Researcher: The target is dihydroneopterin aldolase from Alphaproteobacteria, an enzyme of folate biosynthesis. The binder, a small helical protein, covers a patch where strand, loop and helix residues meet and where greasy side chains sit beside charged ones.

Target sequence: MADLIIRLEELEITMFLGIHDFERARMQRVLVSAEITVTGTDWQAGRFFDYDRVAEFIRSFNGSRIDTQEELVSRIHAFVHGLDGVAHAAISSKKPDVYPDAKAVGVVLRG

Starting binder sequence: LREVIEELERAFEEGGAEAAGEEIYEQYDEIDEALQEADPELAAAARAAMVEFYQELMRNGASEESDRLFREFIEALRRVAQ

Folding the sequences together gives this model.
């Protein structure tokens, strides 16, 4: 029996994220990725994982304020695990504009 | 919400788009609470306008375009307040 991995790569949202002084009063670009392992029995029986629900949930953070990347990915991870058939999820966020000499600073939550 | 709109406009008049952005942040909880209780379509439009304003401010700083987007956000908030 094969498992299916759904990949959502770098969905961009704009939000207040962080507690540093320069992060207060300024929104940032935030890139969210998900790798979701779904049990094979569901998709083989003609039931497909509805990744549109995940994208919509991530987009709902547009214009919001969250203190830490850890909190953001935790909320998304919990939402994904509330969907049917999810065996494992890796949720990541990246802030590409924090350091001029780094591509991004980010967090990954796996489980 | 009407008092928040007046404070945002005052900040904009005194310090332009950047001051307005700081005031939106200071008032965020009150704006967010009002949008959660509003007509979903009007709330979505106001939140989208807020995001567009910040996106422009992030890309180009205070400018004629960011000023226009701020005014669109204010108008969207006024619709929520009606």
């Amino acid at each position: 029996m094969a498992d299916l991995i759904i990949r959502l790569e770098e969905l961009e949202i704009t939000m207040f994220l962080g507690i540093h002084d320069f992060e207060r009063a300024r929104m940032q670009r935030v890139l969210v990725s998900a790798e979701i392992t779904v049990t094979g029995t569901d998709w083989q029986a003609g039931r497909f994982f509805d990744y549109d629900r995940v994208a919509e949930f991530i987009r709902s953070f547009n214009g919001s304020r969250i203190d830490t990347q850890e909190e953001l990915v935790s909320r998304i991870h919990a939402f994904v695990h509330g969907l049917d058939g999810v065996a494992h999820a890796a949720i990541s966020s990246k802030k590409p504009d924090v350091y001029p000499d780094a591509k991004a600073v980010g967090v990954v939550l796996r489980g | 919400l009407r008092e928040v709109i007046e404070e945002l406009e005052r900040a904009f008049e005194e310090g332009g788009a950047e001051a307005a952005g700081e005031e939106i942040y200071e008032q965020y909880d009150e704006i967010d609470e009002a949008l959660q209780e509003a007509d979903p379509e009007l709330a979505a439009a106001a939140r989208a306008a807020m995001v567009e304003f910040y996106q422009e401010l992030m890309r180009n700083g205070a400018s004629e375009e960011s000023d226009r987007l701020f005014r669109e956000f204010i108008e969207a908030l006024r619709r929520v307040a009606q």

What holds the two together at the outset?

Modeller: Two binder helices do the work. On helix 2, Tyr25 and Tyr28 lie against the target's Phe16 and Arg65, and Asp29 forms a salt bridge with Arg65. On helix 3, Arg47, Met50, Val51, Tyr54, Gln55 and Met58 run along the target's Gly63, Asn62, Thr14, Phe16, Met27 and Gln28. Nothing here is measured: the structures, and every effect on binding, come from a structure prediction model's scoring of the interface.

Researcher: Take that design as the reference. The first step makes two substitutions on helix 3, Arg47 to Gln and Tyr54 to Met. What happens?

Modeller: In the reference, Arg47 packs against target Gly63, and Tyr54 covers Phe16 and Met27. The pair is predicted to destabilize the complex strongly, so the reference stands. Gln47 now hydrogen-bonds to the backbone of Asn62, while Met54 still reaches Phe16 and Met27. Losing the aromatic ring beside Phe16 may matter, but the two changes can't be separated here.

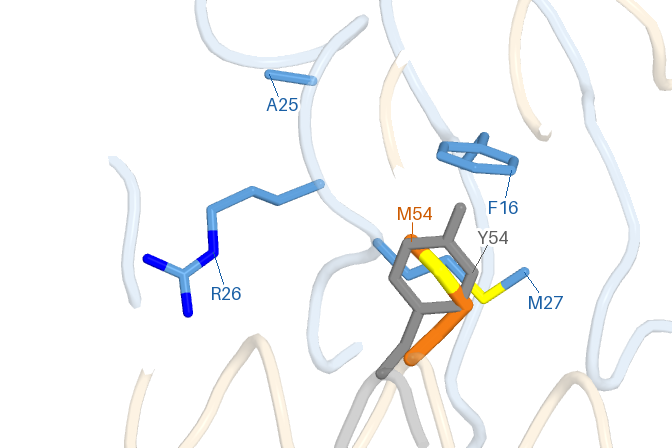
Tyr54 to Met beside target Phe16, Ala25, Arg26 and Met27, with the old side chain in gray, the new one in orange and the target's residues in blue. These views use one predicted model apiece and draw its polar contacts as dashes; some don't hold up in repeat predictions, and the text doesn't count them.

Researcher: Next, Tyr28 to Ala on helix 2 together with Val51 to Thr on helix 3?

Modeller: Tyr28 packs on target Phe16, Ser64 and Arg65, and its side chain hydrogen-bonds to the backbone of Gly63 and Arg65. Val51 touches Thr14 and Asn62. This step is predicted to be strongly deleterious and is dropped. The model can't place the variant with any certainty, so no new contacts can be read. Alanine is probably too small to fill the space of a tyrosine, though Thr51 may share the blame.

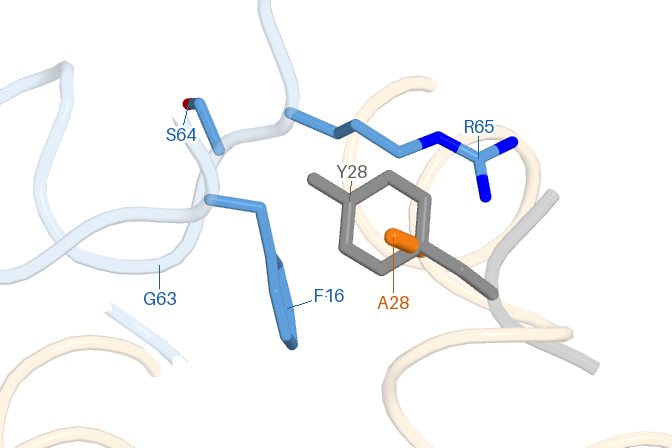
Tyr28 to Ala, drawn with target Phe16, Gly63, Ser64 and Arg65.

Researcher: What if Tyr28 becomes Phe instead, with Glu22 to Arg one helical turn or so earlier?

Modeller: Glu22 only rests on target Ala25, and Tyr28 has the contacts just described. Together the substitutions are predicted to bind more tightly, and both are carried forward into a new reference. Arg22 gains a salt bridge with target Asp21 and keeps Ala25. Phe28 gives up the side-chain hydrogen bonds but still packs on Phe16, Gly63, Ser64 and Arg65. Binder Glu18 also pairs with target Arg26. The likeliest gain is opposite charges meeting at Asp21, although the pair was not split.

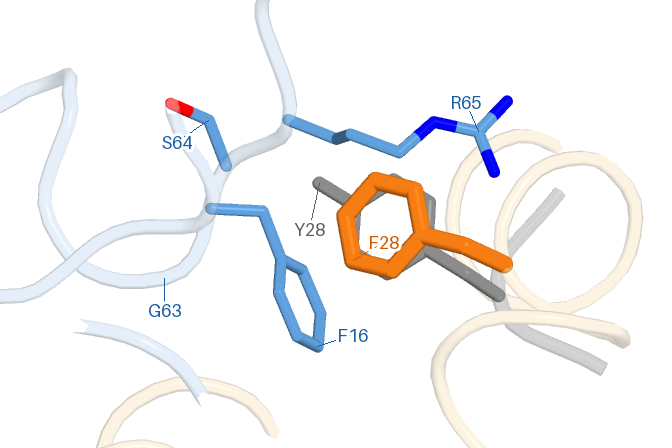
Tyr28 to Phe, drawn with target Phe16, Gly63, Ser64 and Arg65.

Researcher: With that reference, try Tyr54 to Met by itself.

Modeller: Tyr54 now packs on target Phe16, Arg26 and Met27. The single substitution is expected to hurt badly, and it is not kept. Met54 touches the same three residues, yet Arg47 loses its contacts with Gly63 and Met50 loses Met27. A flexible chain seems a poor stand-in for an aromatic ring at this spot.

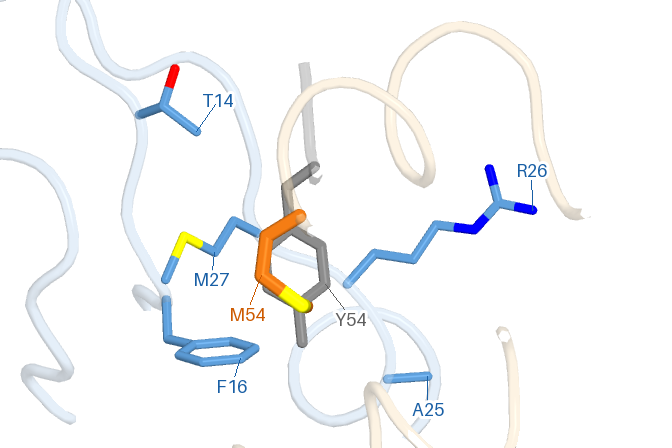
Tyr54 to Met on its own, with target Thr14, Phe16, Ala25, Arg26 and Met27.

Researcher: Then Tyr25 to Phe on helix 2, with Leu57 to Val on helix 3?

Modeller: Tyr25 packs on target Phe16, Arg24 and Arg65, and its backbone hydrogen-bonds to Arg65. Leu57 offers a backbone hydrogen bond to Arg26. The complex is predicted to be much weaker, so the reference is unchanged. The variant has no dependable placement. Phe25 keeps the ring and loses only the hydroxyl, while Val57 is merely smaller; the contacts don't explain so large a loss.

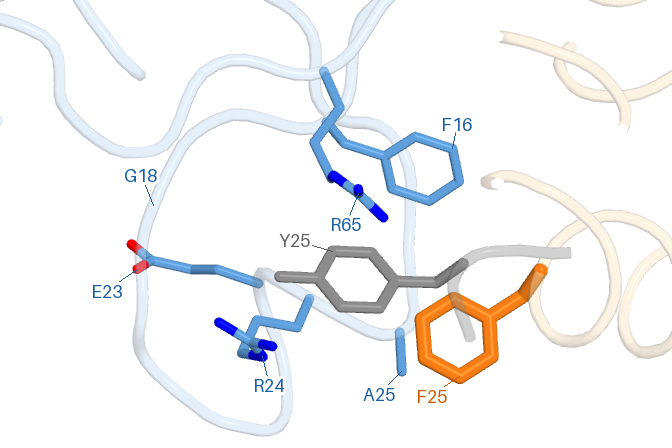
Tyr25 to Phe near target Phe16, Gly18, Glu23, Arg24, Ala25 and Arg65.

Researcher: Does Tyr25 to Thr fare differently, joined by Met50 to Gln on helix 3?

Modeller: Tyr25 has its contacts with target Phe16, Arg24 and Arg65, and Met50 packs on Met27 and Gly63. This step, too, is predicted to be highly deleterious and is set aside. How the variant would dock remains unclear. Both changes replace a large or greasy side chain with something smaller or more polar, which probably costs packing against Phe16 and Met27.

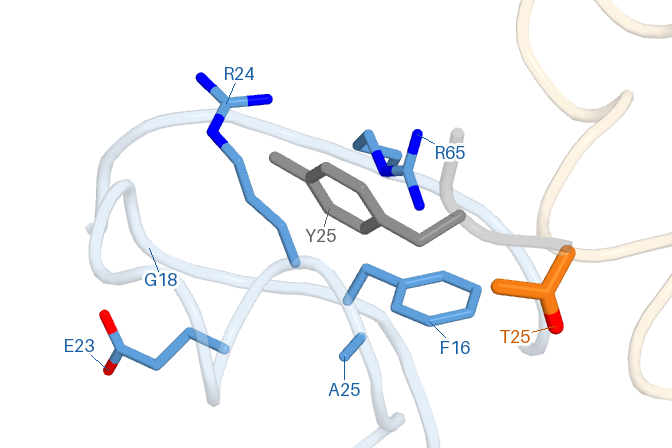
Tyr25 to Thr near target Phe16, Gly18, Glu23, Arg24, Ala25 and Arg65.

Researcher: Return to Tyr54 to Met, but add Leu57 to Phe.

Modeller: Tyr54 covers target Phe16, Arg26 and Met27; Leu57 contributes only its backbone hydrogen bond to Arg26. The pair is predicted to bind more weakly than the reference, though the drop is less severe than for Met54 alone. Met54 holds the same three contacts, and Phe57 trades the hydrogen bond for packing on Arg26. That added surface may recover part of the loss, but not all of it. Neither change is kept.

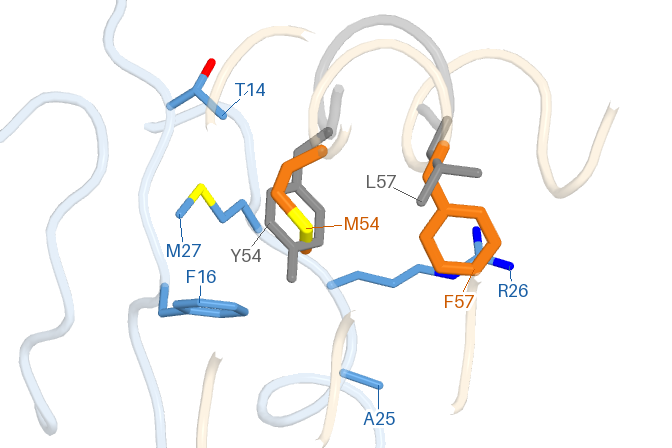
Tyr54 to Met and Leu57 to Phe, with target Thr14, Phe16, Ala25, Arg26 and Met27.

Researcher: What about Tyr25 to Lys with Arg47 to Tyr?

Modeller: Tyr25 sits against target Phe16, Arg24 and Arg65. Arg47 packs on Gly63 and hydrogen-bonds to its backbone through the side chain. Making both substitutions is predicted to destabilize the complex greatly, and the reference stays. The model finds no trustworthy arrangement for them. A lysine near Arg24 and Arg65 would bring like charges together, which is one plausible cause.

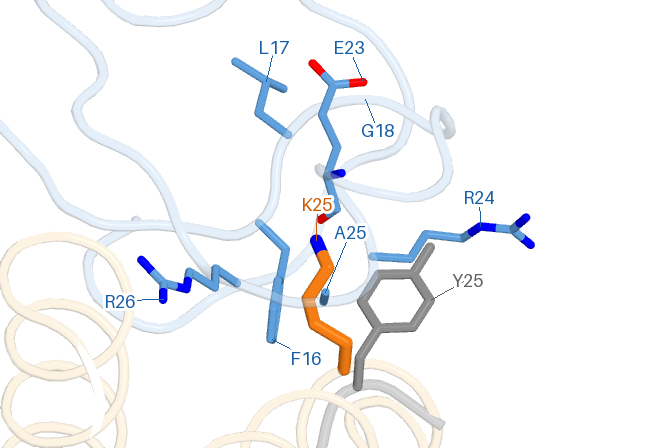
Tyr25 to Lys, laid onto the reference's pose, near target Phe16, Leu17, Gly18, Glu23, Arg24, Ala25 and Arg26.

Researcher: Now two on helix 3: Val51 to Asn and Tyr54 to Phe.

Modeller: Val51 packs on target Thr14, and Tyr54 on Phe16, Arg26 and Met27. The double substitution is expected to hurt a great deal, so it is discarded. Its docking is too uncertain to list contacts. Asn51 puts a polar group where a greasy one sat, a possible reason, but this step can't say which change is at fault.

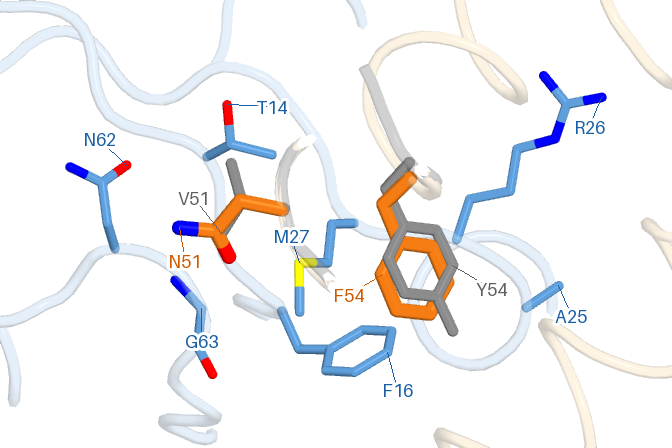
Tyr54 to Phe and Val51 to Asn, laid onto the reference's pose, with target Thr14, Phe16, Ala25, Arg26, Met27, Asn62 and Gly63.

Researcher: And Asp29 to Ser on helix 2 with Val51 to Glu?

Modeller: Asp29 holds its salt bridge with target Arg65, while Val51 touches Thr14. A much weaker complex is predicted, and nothing is carried forward. Again no firm pose emerges. Serine has no charge to offer Arg65, and that probably contributes, alongside the charge newly placed at position 51.

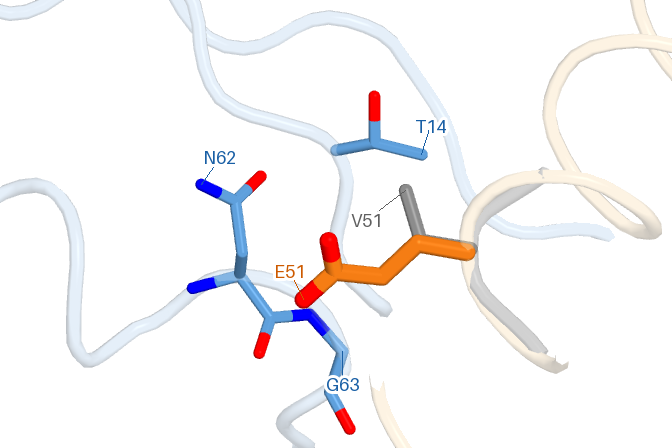
Val51 to Glu, laid onto the reference's pose, with target Thr14, Asn62 and Gly63.

Researcher: If charge matters around Arg65, could Tyr25 to Asp help, paired with Phe28 to Leu?

Modeller: Tyr25 packs on target Phe16, Arg24 and Arg65; Phe28 packs on Phe16, Gly63, Ser64 and Arg65. The step is predicted to be strongly deleterious, leaving the reference as it was. The model can't fix the variant's position. Even with two target arginines nearby, a negative charge at 25 does not rescue this pair; the likely cost is two aromatic rings removed from around Phe16.

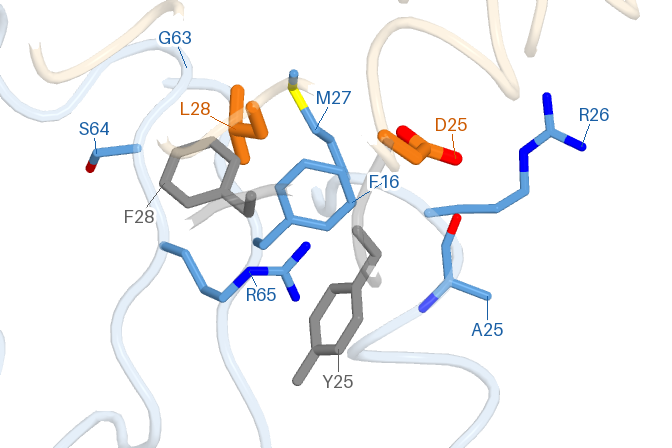
Phe28 to Leu and Tyr25 to Asp, with target Phe16, Ala25, Arg26, Met27, Gly63, Ser64 and Arg65.

Researcher: Consider Arg22 to Tyr with Phe28 back to Tyr.

Modeller: Arg22 has its salt bridge with target Asp21 and rests on Ala25; Phe28 packs on Phe16, Gly63, Ser64 and Arg65. The two together are predicted to bind more weakly, so both are rejected. Tyr28 recovers side-chain hydrogen bonds to the backbone of Gly63 and Arg65, but Tyr22 keeps only Ala25. The missing charge pair with Asp21 may outweigh the regained hydrogen bonds.

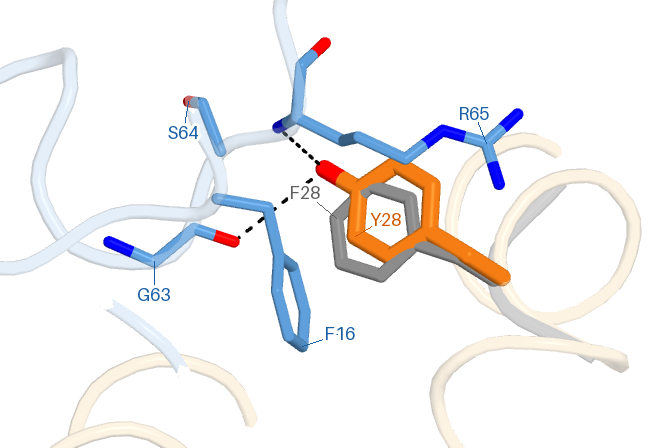
Phe28 to Tyr, drawn with target Phe16, Gly63, Ser64 and Arg65.

Researcher: Phe28 to Ile, then, with Tyr54 to Phe?

Modeller: Phe28 lies on target Phe16, Gly63, Ser64 and Arg65, and Tyr54 on Phe16, Arg26 and Met27. This combination is predicted to destabilize the complex, and the reference holds. Ile28 keeps only Phe16 and Arg65, Phe54 loses Arg26, and the salt bridges from Glu18 to Arg26 and from Arg22 to Asp21 disappear. The smaller, non-aromatic Ile28 probably covers less of the target.

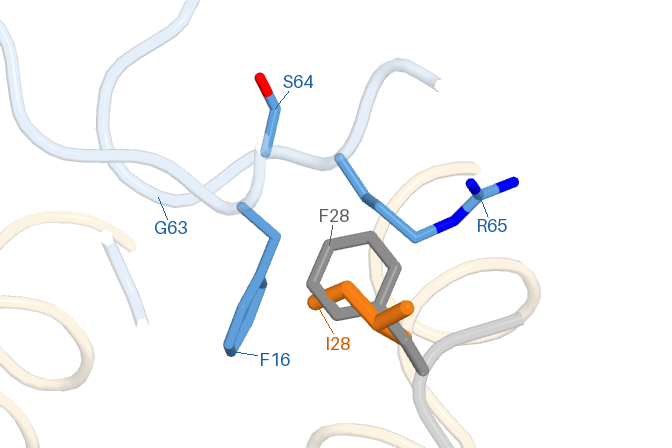
Phe28 to Ile, drawn with target Phe16, Gly63, Ser64 and Arg65.

Researcher: Arg47 to Trp alone?

Modeller: Arg47 packs on target Gly63 and hydrogen-bonds to its backbone. Tryptophan here is predicted to be severely deleterious, and arginine stays. No settled pose is found. Since this is a single substitution, the loss belongs to position 47; a bulky ring probably can't replace arginine's long, polar side chain.

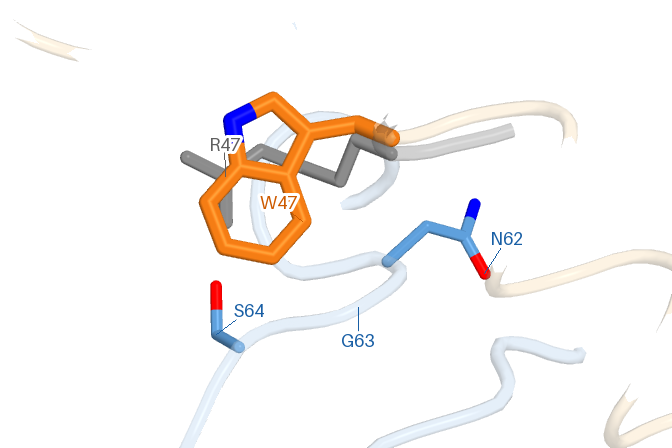
Arg47 to Trp, drawn with target Asn62, Gly63 and Ser64.

Researcher: Now Tyr54 to Phe without a partner.

Modeller: Tyr54 packs on target Phe16, Arg26 and Met27. On its own, the substitution is predicted to stabilize the complex, and Phe54 joins the reference. It touches the same three residues. Tyrosine's hydroxyl made no hydrogen bond in the model, so shedding it beside Phe16 and Met27 may be the gain. This also casts suspicion on Asn51 and Ile28, the partners of Phe54 in the two earlier steps that failed.

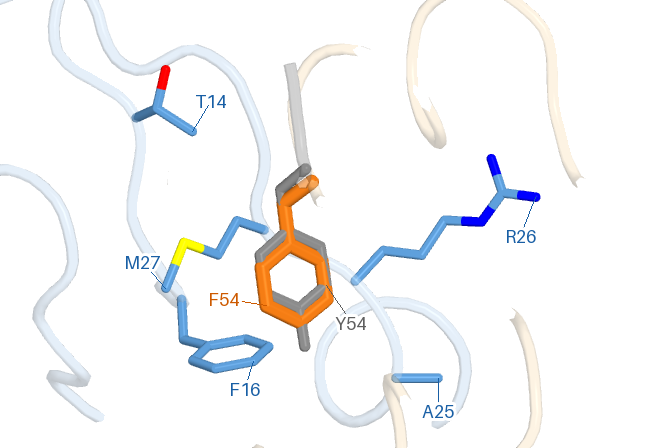
Tyr54 to Phe, drawn with target Thr14, Phe16, Ala25, Arg26 and Met27.

Researcher: Gly21 to Met on helix 2 would add a greasy side chain. Does it find a use?

Modeller: Gly21 comes only just within reach of target Phe16 and Ala25. The substitution is expected to hurt severely and is dropped. The model loses confidence in how the binder docks. With the helix this close to the target, there is probably too little room for a methionine.

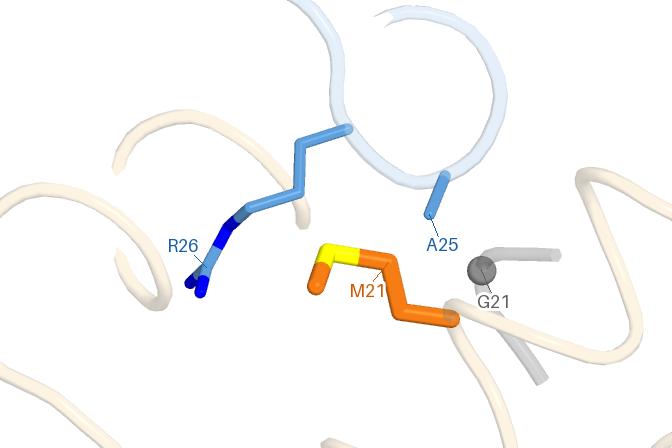
Gly21 to Met, drawn with target Ala25 and Arg26.

Researcher: Move away from the interface: Phe12 to Leu on helix 1 and Leu35 to Met on helix 2.

Modeller: Neither residue has a lasting contact with the target. Even so, the pair is predicted to be beneficial, and both substitutions enter the reference. Leu12 and Met35 make no steady contact either, and Leu57's backbone hydrogen bond to Arg26 is lost. The contacts offer no explanation, and the two effects were not separated.

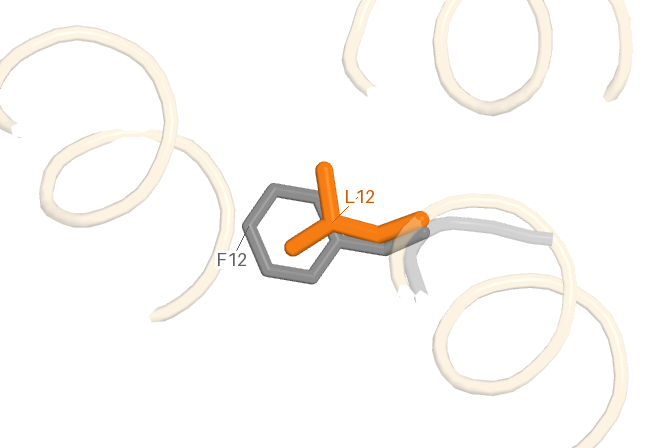
Phe12 to Leu, which has no target residue close enough to draw.

Researcher: Asp29 to Tyr with Arg47 to Leu?

Modeller: Asp29 forms the salt bridge with target Arg65, and Arg47 packs on and hydrogen-bonds to Gly63. Changing both is predicted to weaken binding greatly, so the reference is retained. The variant's placement is unreliable. Neither newcomer carries a charge, and leucine can't hydrogen-bond through its side chain, so lost polar pairing is a reasonable suspect.

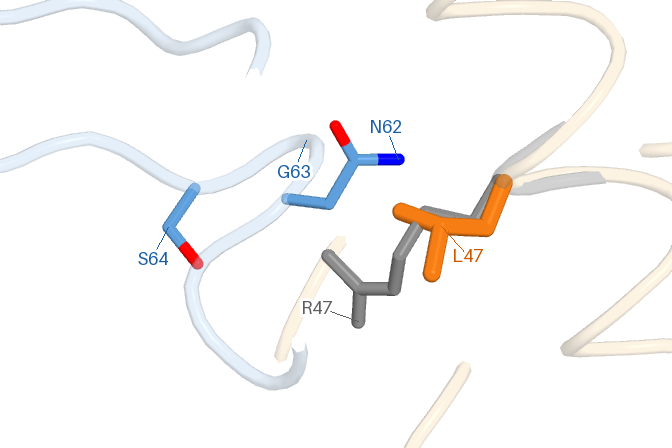
Arg47 to Leu, laid onto the reference's pose, with target Asn62, Gly63 and Ser64.

Researcher: And Arg22 to Ala with Phe54 back to Tyr?

Modeller: Arg22 pairs with target Asp21 and rests on Ala25, though it also lies near the like-charged Arg24. Phe54 packs on Phe16, Arg26 and Met27. The pair is predicted to be deleterious, and neither change is adopted. Ala22 only grazes Arg24 and Ala25, while Tyr54 keeps all three of its contacts. Losing the charge pair with Asp21 probably contributes, as may the returning hydroxyl.

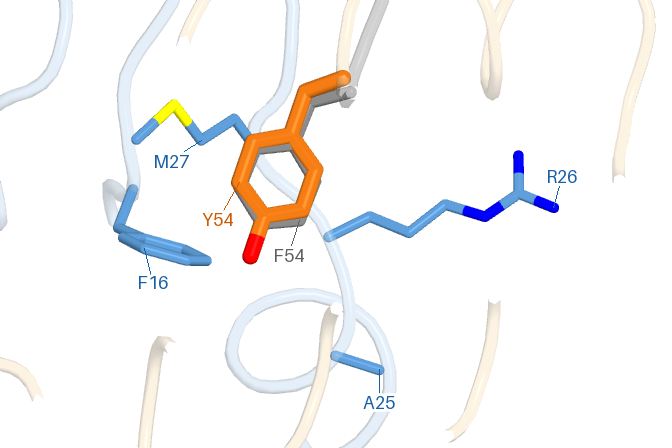
Phe54 to Tyr, drawn with target Phe16, Ala25, Arg26 and Met27.

Researcher: Which design comes out on top?

Modeller: The reference from the Phe12 and Leu35 step. It carries Leu12, Arg22, Phe28, Met35 and Phe54, and is predicted to bind far more tightly than the starting design.

Final binder sequence: LREVIEELERALEEGGAEAAGREIYEQFDEIDEAMQEADPELAAAARAAMVEFFQELMRNGASEESDRLFREFIEALRRVAQ

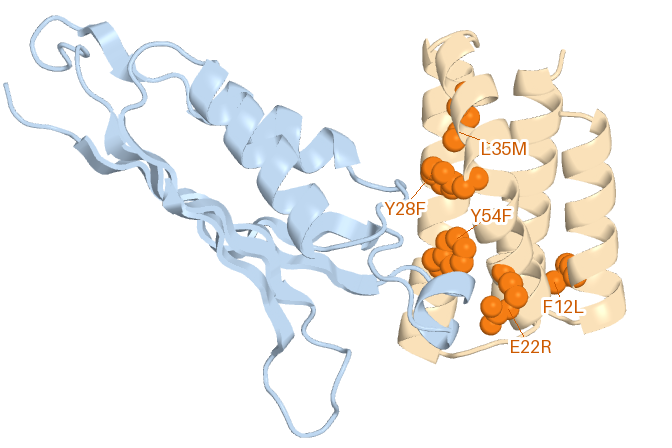
The whole final complex, with the target in pale blue, the binder in pale orange and the side chains that differ from the start as orange spheres.

Researcher: So what does this target want from a binder?

Modeller: The predictions favor an aromatic cluster around target Phe16. Position 54 is the clearest case: Phe beats Tyr, and Met is much worse, each tested alone. At 28 an aromatic ring also looks best, but Phe and Tyr were only compared alongside changes at 22. Tyr25 should probably stay, since Phe, Thr, Lys and Asp all appeared in much weaker designs, though always with a partner.

Around that cluster, charges should match. Arg22 suits target Asp21, and Asp29 suits Arg65, but neither was tested alone. Arg47 is firmer: Trp alone is predicted to be very harmful, and Gln, Tyr and Leu appeared only in failing pairs.

Val51, beside Thr14, seems to want to remain small and greasy; Thr, Asn and Glu all came with large losses, and Asn is the most suspect because its partner, Phe54, helps alone. Met50 is best left in place, on thinner evidence. Gly21 should stay tiny.

Avoid, then, trimming the aromatics, adding bulk at 21 or replacing Arg47. And keep an eye on positions far from the target: Leu12 and Met35 are predicted to help for reasons the contacts don't show.